The target is a META domain-containing protein from an unclassified Pseudoalteromonas.

Target sequence: MRKNLILAMVLITGLTACAAQDQRTADALKFQHWYLTSIDGQAVKTDNTYVGFIDALQLNGHTGCNHFFASSKVEEQRLQVTNLGMTYRVCEGEVQRNESALLSTLKSSPLLQMDKETLTLTGAHTLTFVVGVAPGT

Starting nanobody, numbered sequentially along the chain: QVQLQESGGGLVQAGGSLRLSCAASGSISSMDYVGWYRQAPGKQRELVAVILSSSIFYADSVKGRFTISRDNAKNTVYLQMDSLRPEDTAVYYCNANPEGEPFAEYWGQGTQVTVSS

Modelled complex:
Amino acid sequence: MRKNLILAMVLITGLTACAAQDQRTADALKFQHWYLTSIDGQAVKTDNTYVGFIDALQLNGHTGCNHFFASSKVEEQRLQVTNLGMTYRVCEGEVQRNESALLSTLKSSPLLQMDKETLTLTGAHTLTFVVGVAPGT
Amino acid sequence: QVQLQESGGGLVQAGGSLRLSCAASGSISSMDYVGWYRQAPGKQRELVAVILSSSIFYADSVKGRFTISRDNAKNTVYLQMDSLRPEDTAVYYCNANPEGEPFAEYWGQGTQVTVSS
Repeated sequence: MRKNLILAMVLITGLTACAAQDQRTADALKFQHWYLTSIDGQAVKTDNTYVGFIDALQLNGHTGCNHFFASSKVEEQRLQVTNLGMTYRVCEGEVQRNESALLSTLKSSPLLQMDKETLTLTGAHTLTFVVGVAPGT
Repeated sequence: QVQLQESGGGLVQAGGSLRLSCAASGSISSMDYVGWYRQAPGKQRELVAVILSSSIFYADSVKGRFTISRDNAKNTVYLQMDSLRPEDTAVYYCNANPEGEPFAEYWGQGTQVTVSS
């Protein structure tokens, strides 16, 4: 009888801890720009590709080619991205490939891994980001 | 460099309409995006509508009821809000990002919208 109560209390506590971790991850993402540094281990040379989060964890970002907006949330340490809208500029070459990798990864419910200065998204691609301040600030 | 001022908020009965305005001190025709966010008491801020270059984004909760538009000659963006519901009650904020400045993000001070049932 006591083992079943302990198991039930652990499960309830565990679910609360998972949701609390998701909220801490969400809070750490907000009000910062995350600049893309690599795709699948290959360095990205541009400095204008970023993902930013605001209140309600809605995304705004730049693919290196286009601005985009989306809704997001953190669930089980995965980034869930929906309702993506973007500008319609056409780019080519590495810029277009980087754009495709960023967008496909965001749409793939990627796993979030984060420390104070870096963000890794693992999904369709593995993307690494560093936290930064917008140029000119 | 860009300053945004919202107006047009107020008290309205459910089913009614309001038109919000966001006046900009810079040219809105040179913005990558201009849009509206809202924050209800005790809730997180959420996106409502955005004009990007040649496309428009609406939150699912407002599609078909709200219309965003801009008037470049007046440097103003509008949010026409029709068929208002009590859950639309919030402070509404204008937001913009200038073309060629992908990191520059500007916000207004907000305007209160209250929808009574």

All structures and binding effects described here come from computation, and none has been measured.

## Mutant 1: L52K+S55N

Both mutations lie in the binder's CDR2. The starting design has no reliable pose, so neither old residue has known contacts. The predicted effect is negative. The mutant also lacks a reliable pose, leaving no structural explanation, and the starting design remains the incumbent.

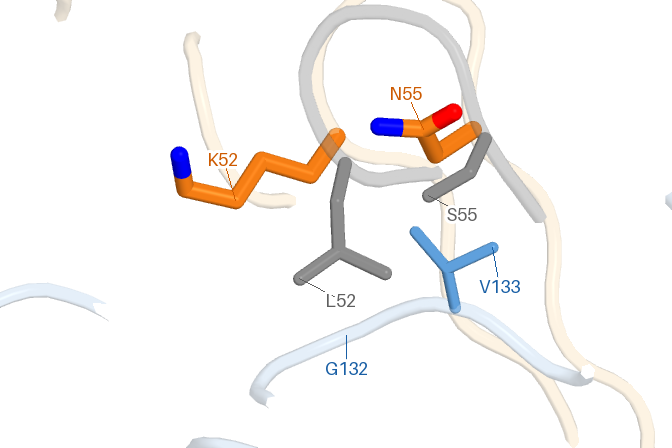
L52K+S55N near target G132 and V133, with the old binder laid onto the new pose; old side chains are gray, new ones orange and target residues blue. Each close-up shows one of several predicted models, with close polar atoms joined by dashes; only those that persist from model to model count as bonds in the text.

## Mutant 2: E101S

A CDR3 glutamate, also without assignable contacts, becomes a small, neutral serine. This is predicted to improve binding, and the mutant becomes the incumbent. A credible pose emerges, with S101 just brushing target H67. So faint a contact explains little, but shedding the glutamate's length or charge may let the loop settle.

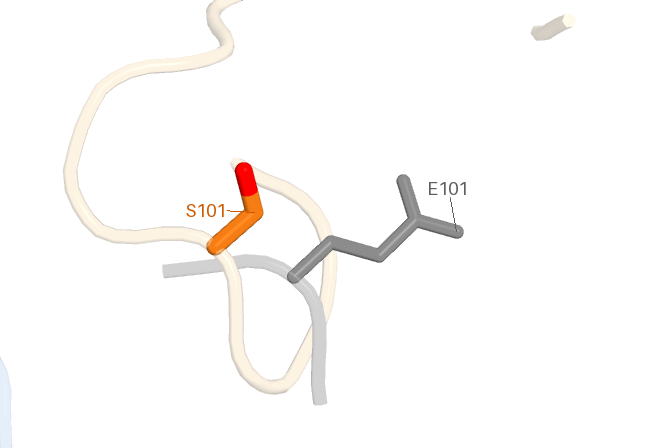
E101S, with the old binder laid onto the new pose and no target residue near enough to draw.

## Mutant 3: Y33V

Binder Y33, in CDR1, rests against target H67 and F69. With valine there, the design is less likely to bind, by the model, so tyrosine stays. The pose becomes uncertain, perhaps because valine is too short to cover the two target rings.

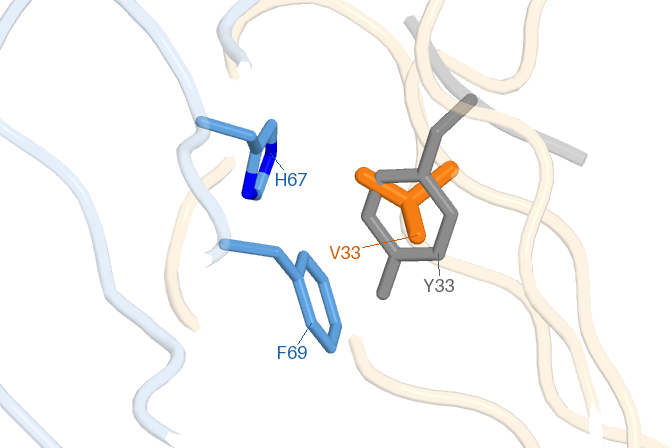
Y33V beside target H67 and F69.

## Mutant 4: Y33F+G100S+F103T

Besides Y33 on target H67 and F69, this changes two binder residues in CDR3. G100 grazes target R89, while F103 lies against target Y35, N48, Y50, A134 and P135. The combination is expected to hurt and is dropped. No dependable pose remains. Losing the broad ring at position 103 could contribute, but the three mutations cannot be separated.

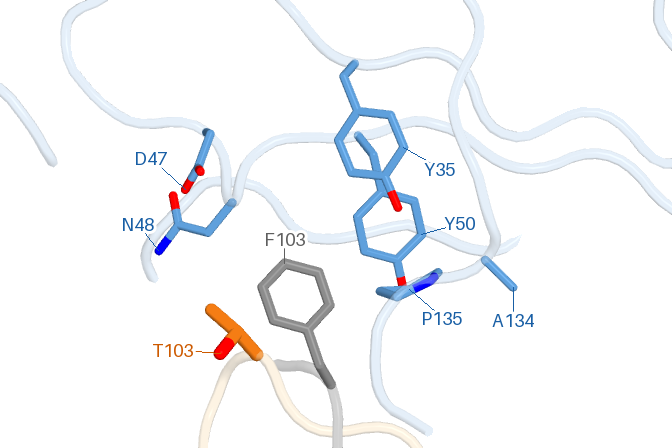
F103T among target Y35, D47, N48, Y50, A134 and P135.

## Mutant 5: S55F+F57W

In CDR2, binder S55 only skims target G85, M86 and Y88, and binder F57 sits against target F69 and A70. Enlarging both has a positive predicted effect, giving a new incumbent.

F55 now packs against target G85 and Y88. W57 keeps the old partners, reaches target N83 and hydrogen-bonds to its backbone. Tryptophan offers both a wider ring and an NH donor, which phenylalanine lacks. These gains plausibly outweigh binder L52's lost contacts with target F69 and G85, though the credit belongs to the pair.

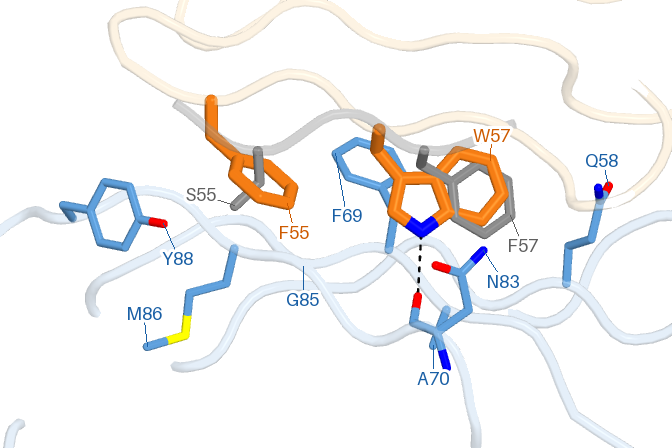
S55F+F57W with target Q58, F69, A70, N83, G85, M86 and Y88.

## Mutant 6: Y33N

Binder Y33, still against target H67 and F69, becomes asparagine. The change is predicted to impair binding severely, and the incumbent stands. The model can no longer place the binder reliably. A short, polar amide is probably a poor cover for this aromatic patch.

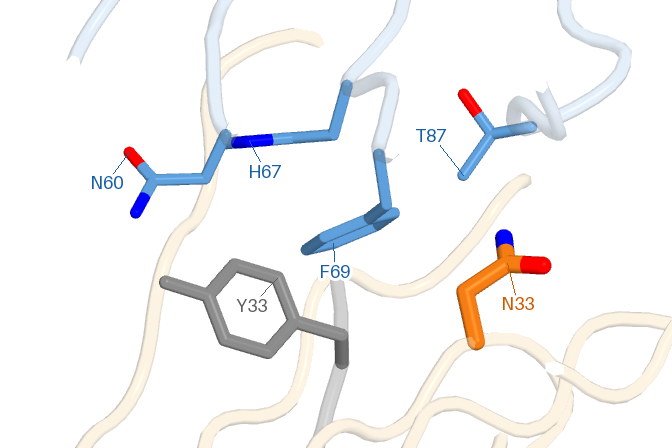
Y33N near target N60, H67, F69 and T87.

## Mutant 7: L52S+G100S+F103S

Binder L52 contacts target T87, G100 grazes target R89, and F103 leans on target N48, Y50 and P135. With serine at all three positions, predicted binding is essentially unchanged, and the incumbent is kept.

None of the serines holds a persistent target contact. The lost packing would suggest a penalty, so the contacts do not explain this result. They do caution that a residue can touch the target without being indispensable.

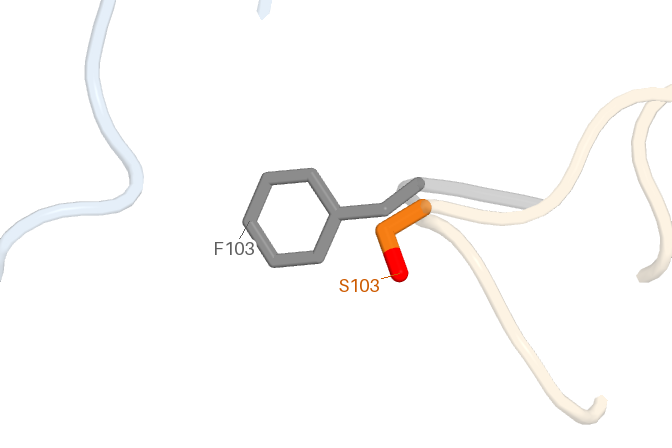
F103S, with the old binder laid onto the new pose and no target residue close enough to show.

## Mutant 8: Y33L+S53D

Binder Y33 covers target H67 and F69, whereas S53 in CDR2 has no lasting contact. This pair is expected to help, and both mutations are carried forward.

L33 keeps both partners, and D53 stays out of steady contact. Elsewhere, the binder's framework engages target D55: Q44 hydrogen-bonds to its backbone and R45 forms a salt bridge with it. Leucine, longer than valine and less bulky than tyrosine, may let the binder seat better, although this mutant alone cannot exclude a role for D53.

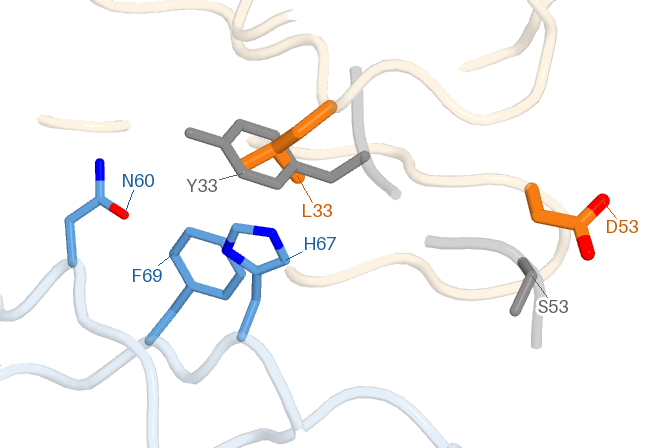
Y33L+S53D with target N60, H67 and F69.

## Mutant 9: M31L+N97G+P98L

Binder M31 is in CDR1, N97 and P98 are in CDR3, and none touches the target consistently. By the model, the mutant is more likely to bind, so it takes over as incumbent.

The new residues make no steady contacts either. Binder Q44 even loses its hydrogen bond to target D55, and F103 loses contact with target A134. The gain may come from loop shape, since adding glycine and removing proline both free the backbone, but the contacts cannot confirm this.

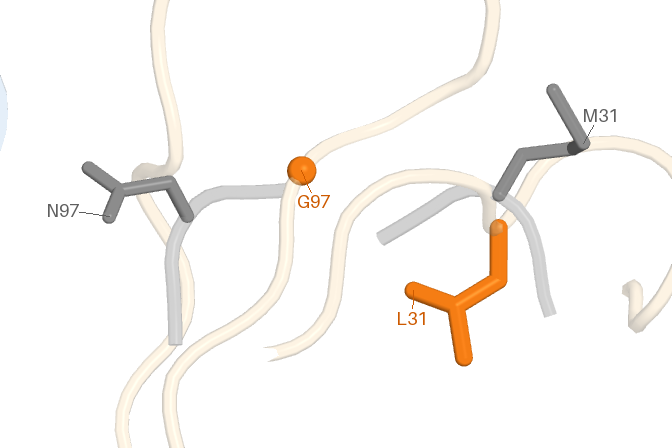
M31L and N97G, with no target residue within drawing range.

## Mutant 10: P102F

Binder P102, in CDR3, nestles against target N48 and H62, and its backbone hydrogen-bonds to target Y50. Phenylalanine here is predicted to impair binding, and proline is retained.

F102 still touches target H62 but loses N48, and its backbone bonds to target H67 in place of Y50. The compact, rigid proline probably holds the loop in a better-fitting shape.

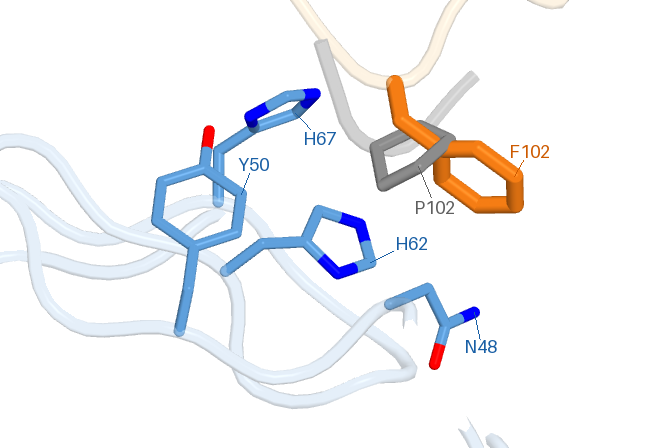
P102F with target N48, Y50, H62 and H67.

## Mutant 11: L33G+W57M+A59L

Binder L33 lies on target H67 and F69. W57 packs against target F69, A70 and N83, hydrogen-bonding to the backbones of F69 and N83, while binder A59 lightly touches target Q58 and N83. The predicted effect is strongly negative, and the mutant is discarded.

No trustworthy pose survives. Glycine removes a packing side chain and methionine cannot supply tryptophan's ring NH, so both sides of target F69 may suffer. Each mutation's share is unknown.

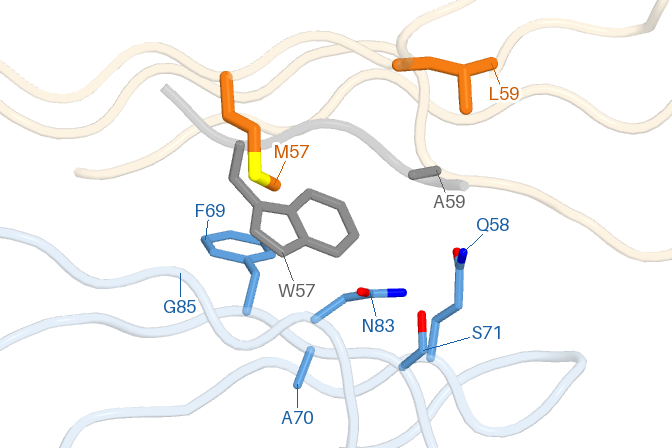
W57M and A59L near target Q58, F69, A70, S71, N83 and G85.

## Mutant 12: L33Y

This restores the starting tyrosine in place of the binder leucine that contacts target H67 and F69. It is expected to hurt greatly, so L33 stays.

The pose shifts, and Y33 retains only target F69. Binder D32 takes over target H67 with packing and a hydrogen bond, while binder F103 loses target H33. This single mutation isolates the preference for leucine in the incumbent, probably because the larger ring does not fit without displacing the binder.

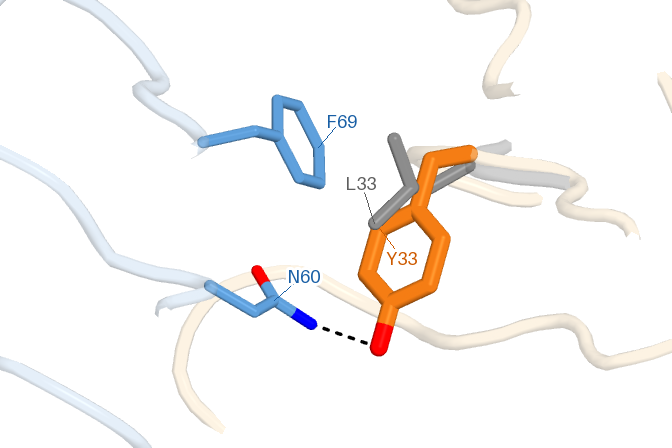
L33Y near target N60 and F69, with the old binder laid onto the new pose.

## Mutant 13: F55Q+W57H+F103Y

Binder F55 spans target F69 and G85 through Y88. W57 has its packing and backbone bonds around target F69, A70 and N83, and F103 rests on target H33, Y35, Y50 and P135. The mutant is far less likely to bind, by the model, and is not adopted.

Its placement is uncertain. All three replacements are more polar, and those in CDR2 are also smaller, so lost hydrophobic packing is a reasonable collective explanation.

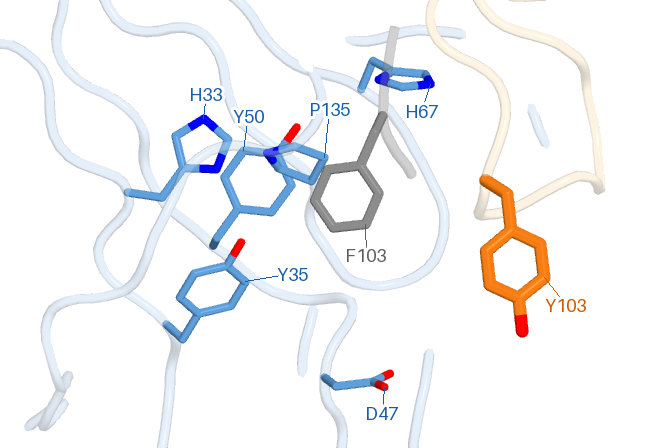
F103Y with target H33, Y35, D47, Y50, H67 and P135, the mutant laid onto the earlier design's pose.

## Mutant 14: L33Y+W57F+F103G

The binder residues changed are L33 on target H67 and F69, W57 on target F69, A70 and N83, and F103 on target H33, Y35, Y50 and P135. The predicted effect is negative, leaving the incumbent in place.

In a shifted pose, Y33 keeps both partners and hydrogen-bonds to target N60. F57 contacts target Q58, A70 and S71 without tryptophan's hydrogen bonds, and G103 makes only a backbone bond to target Y50. Binder D32 gains target H67 and T87, but F55 loses target F69 and M86, and binder L47 loses its backbone bond to target Q58. The new contacts apparently fail to compensate. The penalty is milder than for L33Y alone, so these effects do not simply add.

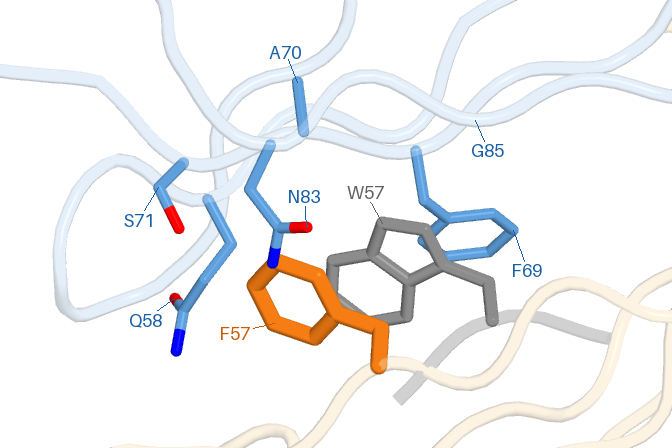
W57F with target Q58, F69, A70, S71, N83 and G85.

## Mutant 15: L33F+S54R

Binder L33 sits on target H67 and F69, and S54 in CDR2 just reaches target Y88. The pair is predicted to impair binding markedly and is set aside.

F33 keeps both partners and R54 packs against target Y88, but their neighbours rearrange. Binder D32 gains target T87 and L52 gains target F69 and M86, while F55 loses F69, M86 and T87. Either larger side chain could be displacing F55.

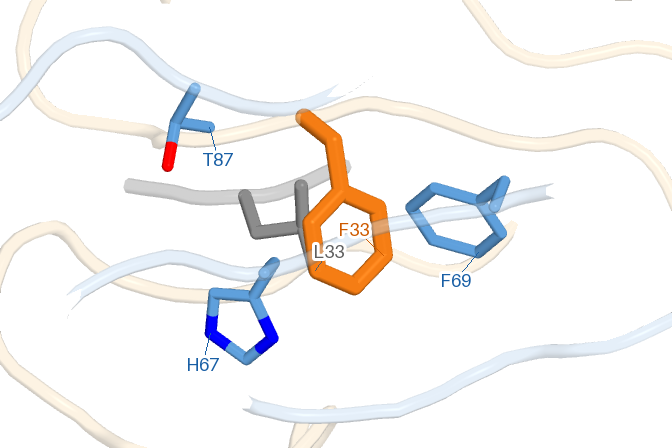
L33F with target H67, F69 and T87.

## The design and its target

The best design is mutant 9, which carries M31L+Y33L+S53D+S55F+F57W+N97G+P98L+E101S. It has a confidently modelled interface and is predicted to bind far better than the start.

Final sequence: QVQLQESGGGLVQAGGSLRLSCAASGSISSLDLVGWYRQAPGKQRELVAVILDSFIWYADSVKGRFTISRDNAKNTVYLQMDSLRPEDTAVYYCNAGLEGSPFAEYWGQGTQVTVSS

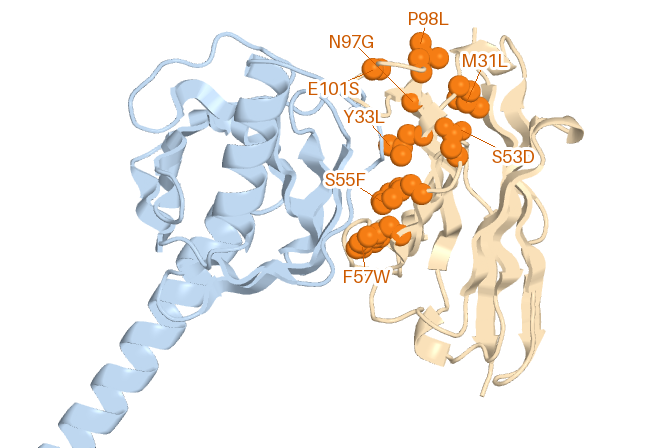
The final complex, with the target pale blue, the binder pale orange and side chains that differ from the start as orange spheres.

The predictions favor hydrophobic cover around target F69, supplied by binder L33, L47, V50, F55 and W57. Position 33 does best with a medium aliphatic side chain. In CDR2, they favor an aromatic at 55 lying along target G85 to Y88, together with tryptophan at 57 for packing and backbone hydrogen bonding.

Polar contacts surround this core, though they are not tested individually. Binder Y37 bonds to target N60, the L47 backbone to target Q58, and binder Y58, D60 and K63 to target N83.

In CDR3, the predictions favor serine over glutamate at 101 and proline over phenylalanine at 102, where the backbone bonds to target H67 and Y50, respectively. Binder F103 covers target H33, Y35, Y50 and P135, although the evidence that it is needed is mixed.

They disfavor small, polar or aromatic replacements for binder L33, combinations that shrink the CDR2 aromatics, and added bulk that draws F55 away from target F69.